# Mutations in a nanobody against a MurR/RpiR family regulator

The nanobody covers a mostly helical surface, with short adjoining loops, on a MurR/RpiR family transcriptional regulator from Pseudomonadota. The target sequence may represent a single domain. All structures and binding outcomes here are computed, with no experimental measurement behind them.

Target: MPTKRSGPAATIPKNYEGIVNLITREYPNLSTGFQQIARFLTQNPNVVALESINAVAAKCQTHPSSLVRFAQNLGYSGFKQLQSVFQTRLATAAPRISRAHQRSRK

Starting nanobody: QVQLQESGGGLVQPGGSLRLSCAASGDVSRIFLMGWYRQSPGKQRELVATIGGFGRTEHVYSVKGRFTISRENAKNAWYLQMNSLKPEDTGVYYCHADGDDGSESWGQGTQVTVSS

Predicted complex (target, then binder):
């Protein structure tokens, strides 16, 4: 087998707040292109959640490959995994129609 | 265009330590991934460690716990602290940078020799 990286137990951001906290902390250390993406993600989370990588890249004035590299630098497999975090944010913020789940007890 | 210059290589006894430095100049604002590679005689160049813009580090298994990559963005520099050196760590060490525009840059290499 080729040399495998034994990655540290680095925590991948698990939710939107984790992404924003990491971006805020590391922003001065990001490349110019990554800063542009970071600003877009924090300012347009619904666009990120709902639109295709091509549409997001166009609105961010970047290339889809840059979005993939950005997601991978955060520890995600690619843009779809990053996007799923934004989709969860959107779903969690929406009003829920609650069903009486606990009524089945006795 | 980015230019990379390594320093800090040399001859050291087994168990010793060295600190390699890489200074970047030119259009450094696009660098998003910084790293170190090495090449032993007769072998292919192999990755040693990387550090990304969000501070994530990766080290290959053979150096984990002995080598630590770090960065100093104010100086456009990154470092490889190499402890507990072994003869198999002997080789030419190259610093490396990937740009967010798809560019890639290499240093000229610095020799590290670990000899008893």
């Amino acid at each position: 087998m080729p040399t495998k990286r034994s990655g540290p137990a680095a925590t991948i951001p698990k939710n939107y707040e984790g992404i924003v906290n990491l971006i805020t902390r590391e922003y001065p250390n990001l490349s110019t292109g990554f800063q542009q993406i970071a600003r877009f993600l924090t300012q347009n989370p619904n666009v990120v959640a709902l639109e295709s990588i091509n549409a997001v890249a166009a609105k961010c004035q970047t290339h889809p490959s840059s979005l993939v590299r950005f997601a991978q630098n955060l520890g995600y497999s690619g843009f779809k995994q990053l996007q799923s975090v934004f989709q969860t944010r959107l779903a969690t913020a929406a009003p829920r129609i609650s069903r009486a789940h606990q009524r089945s007890r006795k | 265009q980015v230019q990379l210059q390594e320093s800090g290589g040399g001859l050291v006894q087994p168990g010793g330590s060295l600190r390699l430095s890489c200074a970047a100049s030119g259009d450094v604002s696009r660098i998003f991934l910084m790293g170190w590679y090495r090449q032993s005689p007769g072998k292919q160049r192999e990755l040693v460690a990387t550090i990304g813009g969000f501070g994530r580090t990766e080290h290959v298994y053979s150096v984990k716990g002995r080598f630590t990559i770090s960065r100093e963005n104010a100086k456009n520099a990154w470092y490889l602290q190499m402890n507990s050196l072994k003869p198999e760590d002997t080789g030419v060490y190259y610093c490396h940078a990937d740009g967010d525009d798809g560019s890639e840059s290499w240093g000229q290499g610095t020799q590290v020799t670990v000899s008893s």

Numbering is sequential along each chain rather than by an antibody scheme. Mutations always refer to the binder, and each variant is built on and compared with the running best.

Initially, binder CDR1 meets target T32, F34 and R69. CDR2 lies against target L22, I23, E26, L30, F70, N73, L74 and G75, while CDR3 reaches target S31 and G33. The framework contacts target E26 and N29.

## T57->Y

T57->Y leaves the ranking about level and is not kept. This CDR2 threonine has no stable contact, and tyrosine only grazes target P8 and A10, suggesting a peripheral position.

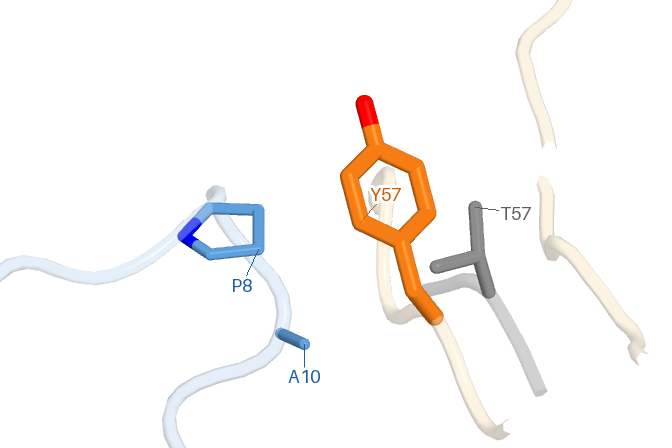
T57->Y near target P8 and A10, with the old side chain gray, the new one orange and target residues blue. Each close-up shows one of several predicted models, with close polar atoms joined by dashes; the text goes by what most predictions agree on, which may be fewer bonds.

## F32->N

F32->N ranks better and becomes the running best. In CDR1, phenylalanine packs against target F34 and R69; asparagine keeps the F34 contact and hydrogen-bonds to target N73. The pose shifts, and binder D100 gains contacts with target S31 and S66. A smaller, polar residue may let the loops settle more favorably.

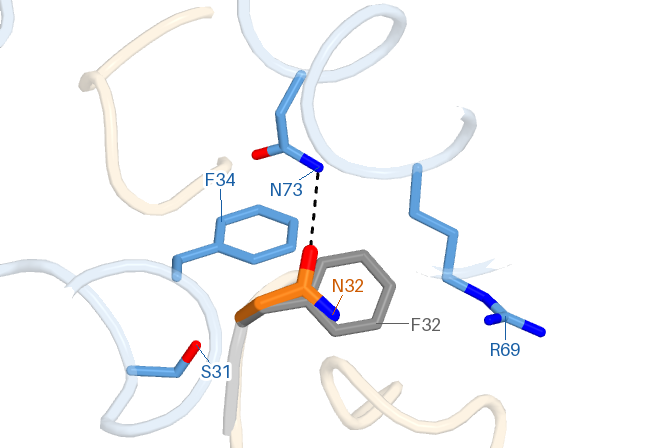
F32->N with target S31, F34, R69 and N73.

## G53->S and G99->L

Together, G53->S and G99->L score below the running best. Serine in CDR2 retains the backbone hydrogen bond to target N73 and adds packing on F34, while CDR3 position 99 still only brushes target R69. Binder N32 trades its bond to target N73 for one to S31, and binder D100 loses its hold on S31. That rearrangement may be the cost, but neither mutation is isolated.

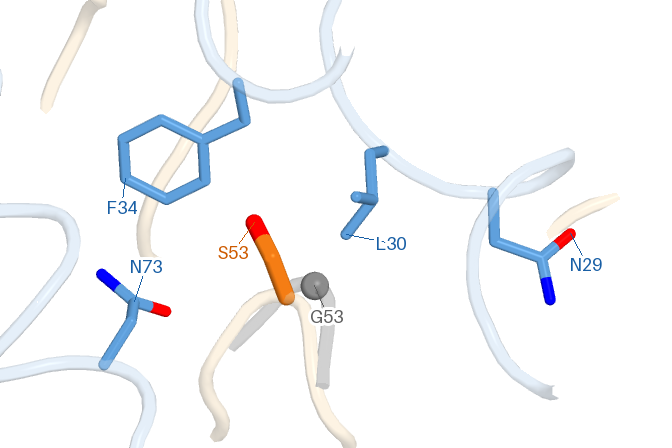
G53->S with target N29, L30, F34 and N73.

## F54->L and D100->S

Combining F54->L with D100->S ranks far worse. CDR2 residue F54 had occupied a largely hydrophobic patch on the target, and CDR3 residue D100 had hydrogen-bonded to target S31, G33 and S66. With both replaced, no reliable pose emerges, and their contributions cannot be separated here.

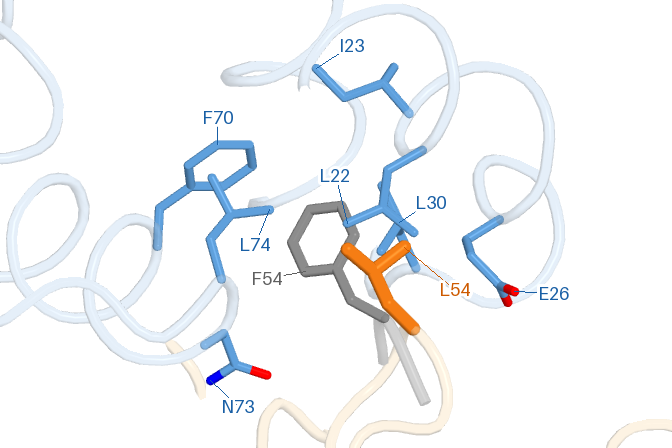
F54->L laid onto the earlier pose, with target L22, I23, E26, L30, F70, N73 and L74.

## S29->G and D98->E

With S29->G and D98->E, the modelled interaction gets stronger, and both are carried forward. Glycine in CDR1 preserves the backbone-to-backbone bond with target T32. In CDR3, D98 has no steady partner, whereas the longer glutamate just reaches target R69. Binder N32 now bonds to target N73 through backbone. Charge attraction could help, although either mutation may be responsible.

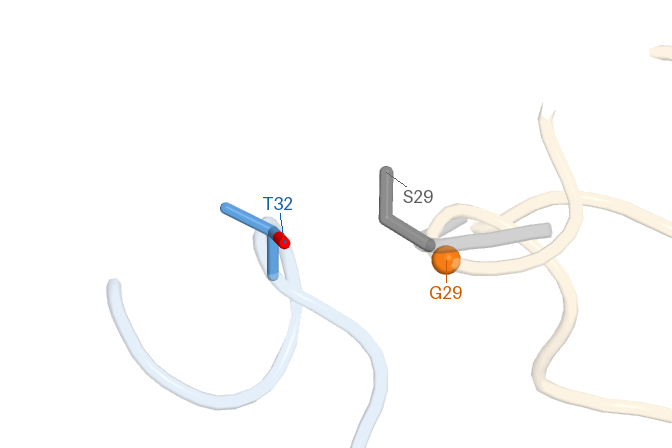
S29->G with target T32.

## G55->P

The predicted effect of G55->P is negative. Proline gives this previously noncontacting CDR2 position packing against target L22 and E26. However, the pose shifts, binder N32 and G53 lose their backbone bonds to target N73, and binder F54 leaves L22. Proline's rigid backbone probably distorts the loop.

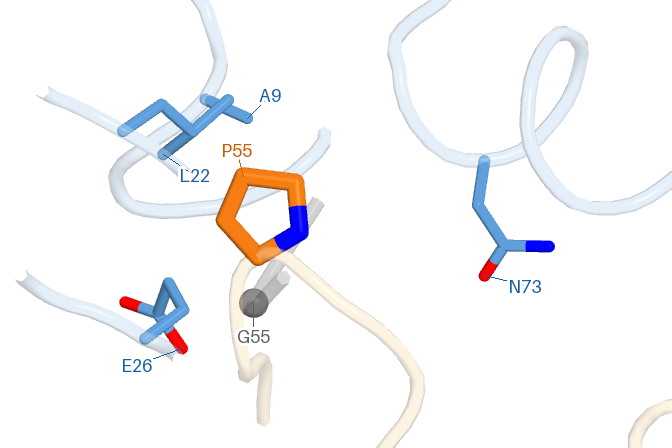
G55->P with target A9, L22, E26 and N73.

## F54->L

F54->L alone scores far below the running best. Leucine still touches target E26, L30, F70, N73 and L74, but loses the ring's contacts with L22, I23 and F34. Hydrophobicity without enough reach appears insufficient.

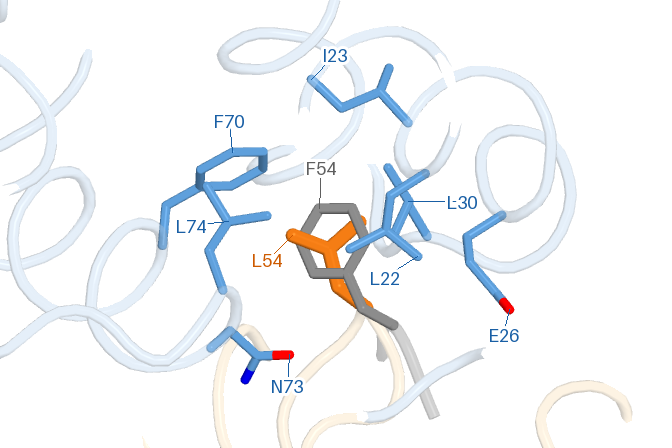
F54->L with target L22, I23, E26, L30, F70, N73 and L74.

## F54->G

F54->G also ranks far worse. Glycine removes the side chain that covers the hydrophobic patch, and the complex can no longer be placed with confidence, consistent with the ring anchoring it.

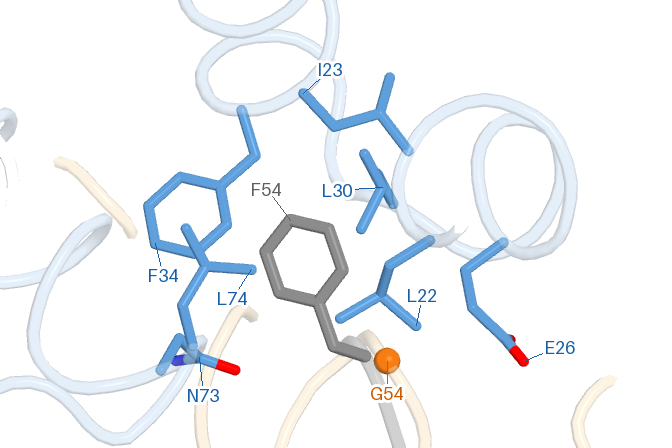
F54->G laid onto the earlier pose, with target L22, I23, E26, L30, F34, N73 and L74.

## L33->W and F54->W

Under L33->W and F54->W, the modelled interaction gets much weaker. CDR1 position 33 goes from grazing target N73 to packing against it, and W54 keeps the phenylalanine's contacts except target F34. Binder N32 and G53 lose their backbone bonds to target N73, though N32 gains a side-chain bond. Crowding by either tryptophan is plausible.

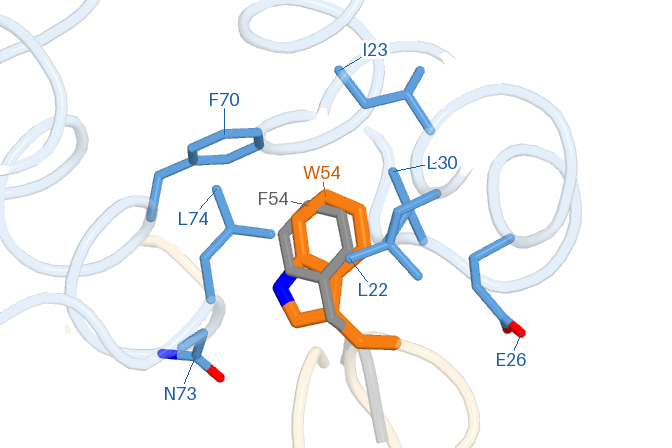
F54->W with target L22, I23, E26, L30, F70, N73 and L74.

## D100->E

D100->E ranks worse. Glutamate keeps hydrogen bonds to target S31 and S66 and adds a backbone bond to R69, but loses the G33 backbone bond and the packing on S31, G33 and F34. Since charge is unchanged, aspartate's shorter length probably fits this helix start better.

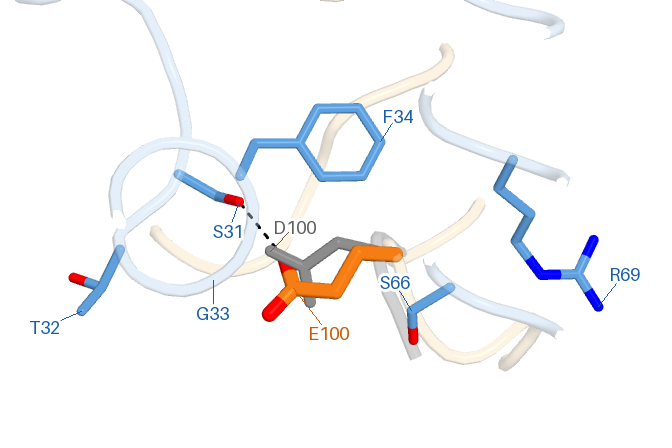
D100->E with target S31, T32, G33, F34, S66 and R69.

## D101->G

D101->G scores below the running best. The CDR3 aspartate only skims target S66 and R69, and glycine makes no stable contact. Binder D100 also loses packing on target S31 and F34, and binder N32 its backbone bond to target N73. D101 may therefore support the loop's shape.

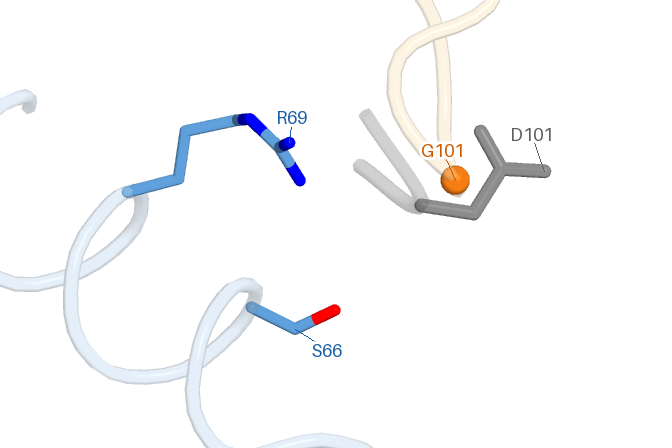
D101->G with target S66 and R69.

## R56->H

R56->H weakens the modelled interaction. This CDR2 arginine hydrogen-bonds to the backbone of target A9 and A10 and packs against them and G75. Histidine substitutes a bond to target T11, apparently a poor exchange for arginine's reach and hydrogen-bond donors.

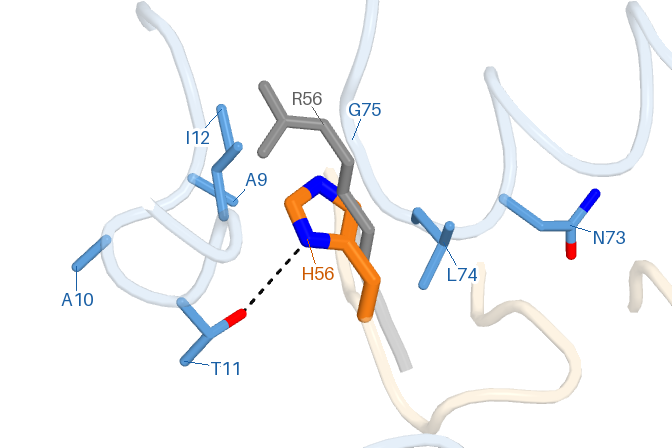
R56->H with target A9, A10, T11, I12, N73, L74 and G75.

## R30->Y and D100->Y

For R30->Y with D100->Y, the predicted effect is strongly negative. CDR1 residue R30 had only grazed target S31, whereas binder D100 had been closely engaged with S31, G33 and F34. The variant has no dependable pose. Losing the aspartate is a likely cause, but R30->Y may contribute.

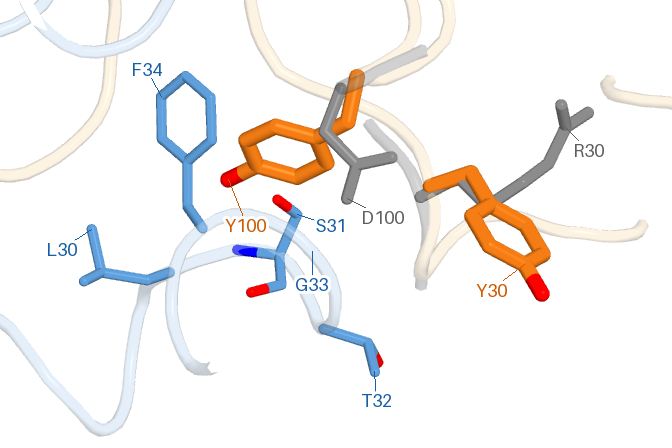
R30->Y and D100->Y laid onto the earlier pose, with target L30, S31, T32, G33 and F34.

## L33->E

L33->E makes little difference to the ranking and is not retained. Leucine's marginal contact with target N73 disappears, and glutamate finds no steady partner. Binder N32 loses its backbone bond to target N73, so that bond alone does not appear decisive.

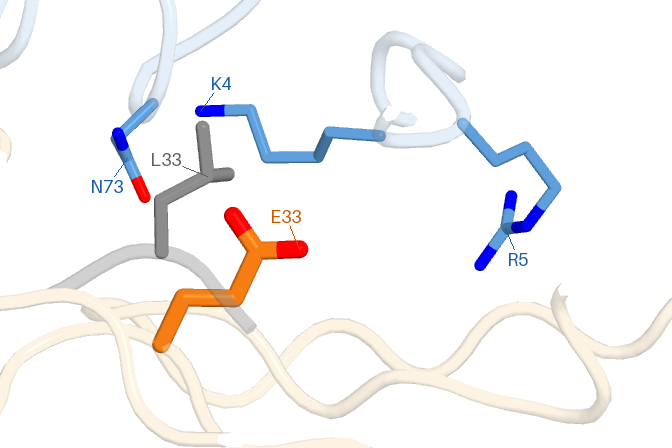
L33->E with target K4, R5 and N73.

## G53->N

G53->N scores above the running best and replaces it. Asparagine preserves the backbone bond to target N73, packs against L30 and F34, and hydrogen-bonds to the S31 backbone. These gains seem to outweigh a lost bond between binder N73 and target N29. The earlier serine variant reached neither L30 nor the S31 backbone from this position.

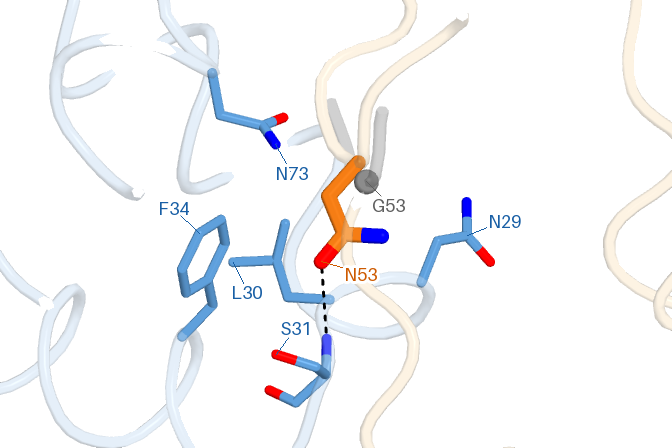
G53->N with target N29, L30, S31, F34 and N73.

## N32->D and N53->D

N32->D with N53->D ranks about the same, so both asparagines stay. The similarly shaped aspartates preserve the existing contacts, and D32 adds a salt bridge to target R69. Binder R71 loses its salt bridge to target E26, which may offset this and other gains.

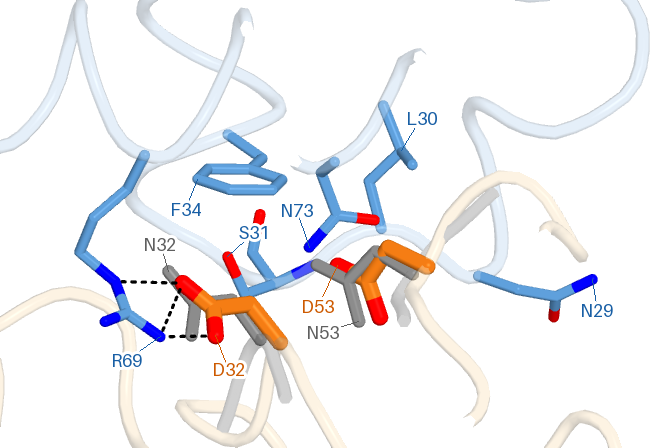
N32->D and N53->D with target N29, L30, S31, F34, R69 and N73.

## G52->L

G52->L ranks far worse. The CDR2 glycine just touches target N73, while leucine makes no lasting contact. The pose shifts: binder N32 and N53 lose their backbone bonds to target N73, and N53 its bond to S31. New contacts with target N73 evidently do not compensate, suggesting little room for bulk here.

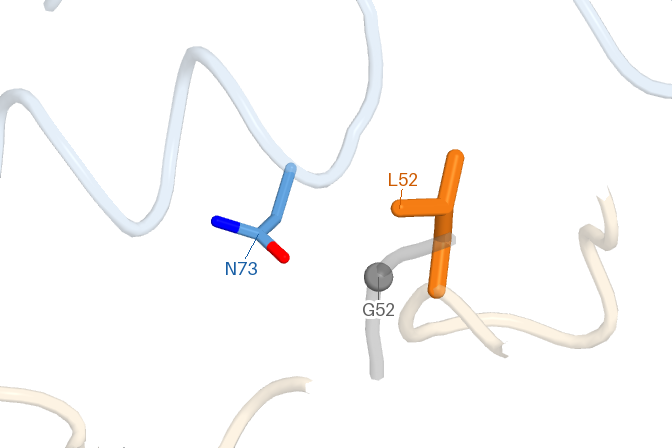
G52->L with target N73.

## G29->D

G29->D has an essentially neutral predicted effect and is not adopted. The bond to target T32 joins the two backbones and persists, which may explain the tolerance.

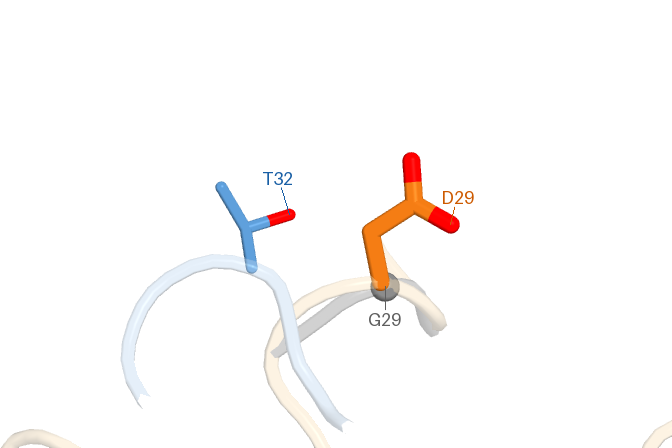
G29->D with target T32.

## F54->Y

F54->Y scores far below the running best. Phenylalanine's packing across the hydrophobic patch gives way to a complex with no trustworthy pose. The added hydroxyl may be too bulky or too polar for the site.

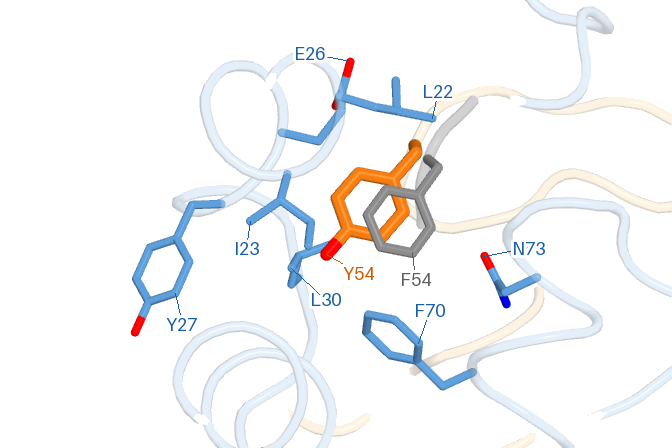
F54->Y laid onto the earlier pose, with target L22, I23, E26, Y27, L30, F70 and N73.

## Resulting design

The best design carries S29->G, F32->N, G53->N and D98->E. It ranks far better than the start and has a confidently predicted interface, in which binder E98 now forms a salt bridge with target R69.

Final nanobody: QVQLQESGGGLVQPGGSLRLSCAASGDVGRINLMGWYRQSPGKQRELVATIGNFGRTEHVYSVKGRFTISRENAKNAWYLQMNSLKPEDTGVYYCHAEGDDGSESWGQGTQVTVSS

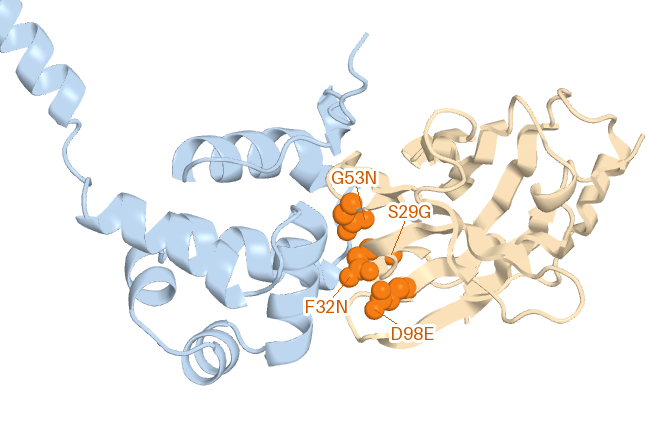
The final complex, with the target pale blue, the binder pale orange and side chains that differ from the start as orange spheres.

## What the predictions favor

The predictions favor phenylalanine at binder position 54, set against target L22, I23, L30, F70 and L74. Every variant replacing it ranks far worse. They also favor aspartate at 100, beside target S31 and G33, and arginine at 56, reaching the target's A10 backbone.

Small polar side chains suit binder positions 32 and 53, near target F34 and N73; asparagines improve the ranking, and paired aspartates do about as well. Acidic residues at 98 and 101 face target R69, although the benefit of E98 is not isolated. Binder positions 29, 33 and 57 each tolerate a substitution.

The changes to avoid are bulk at G52, proline at G55, lengthening D100 and removing the D101 side chain. Added contacts appear to help only when the surrounding loops keep a good fit.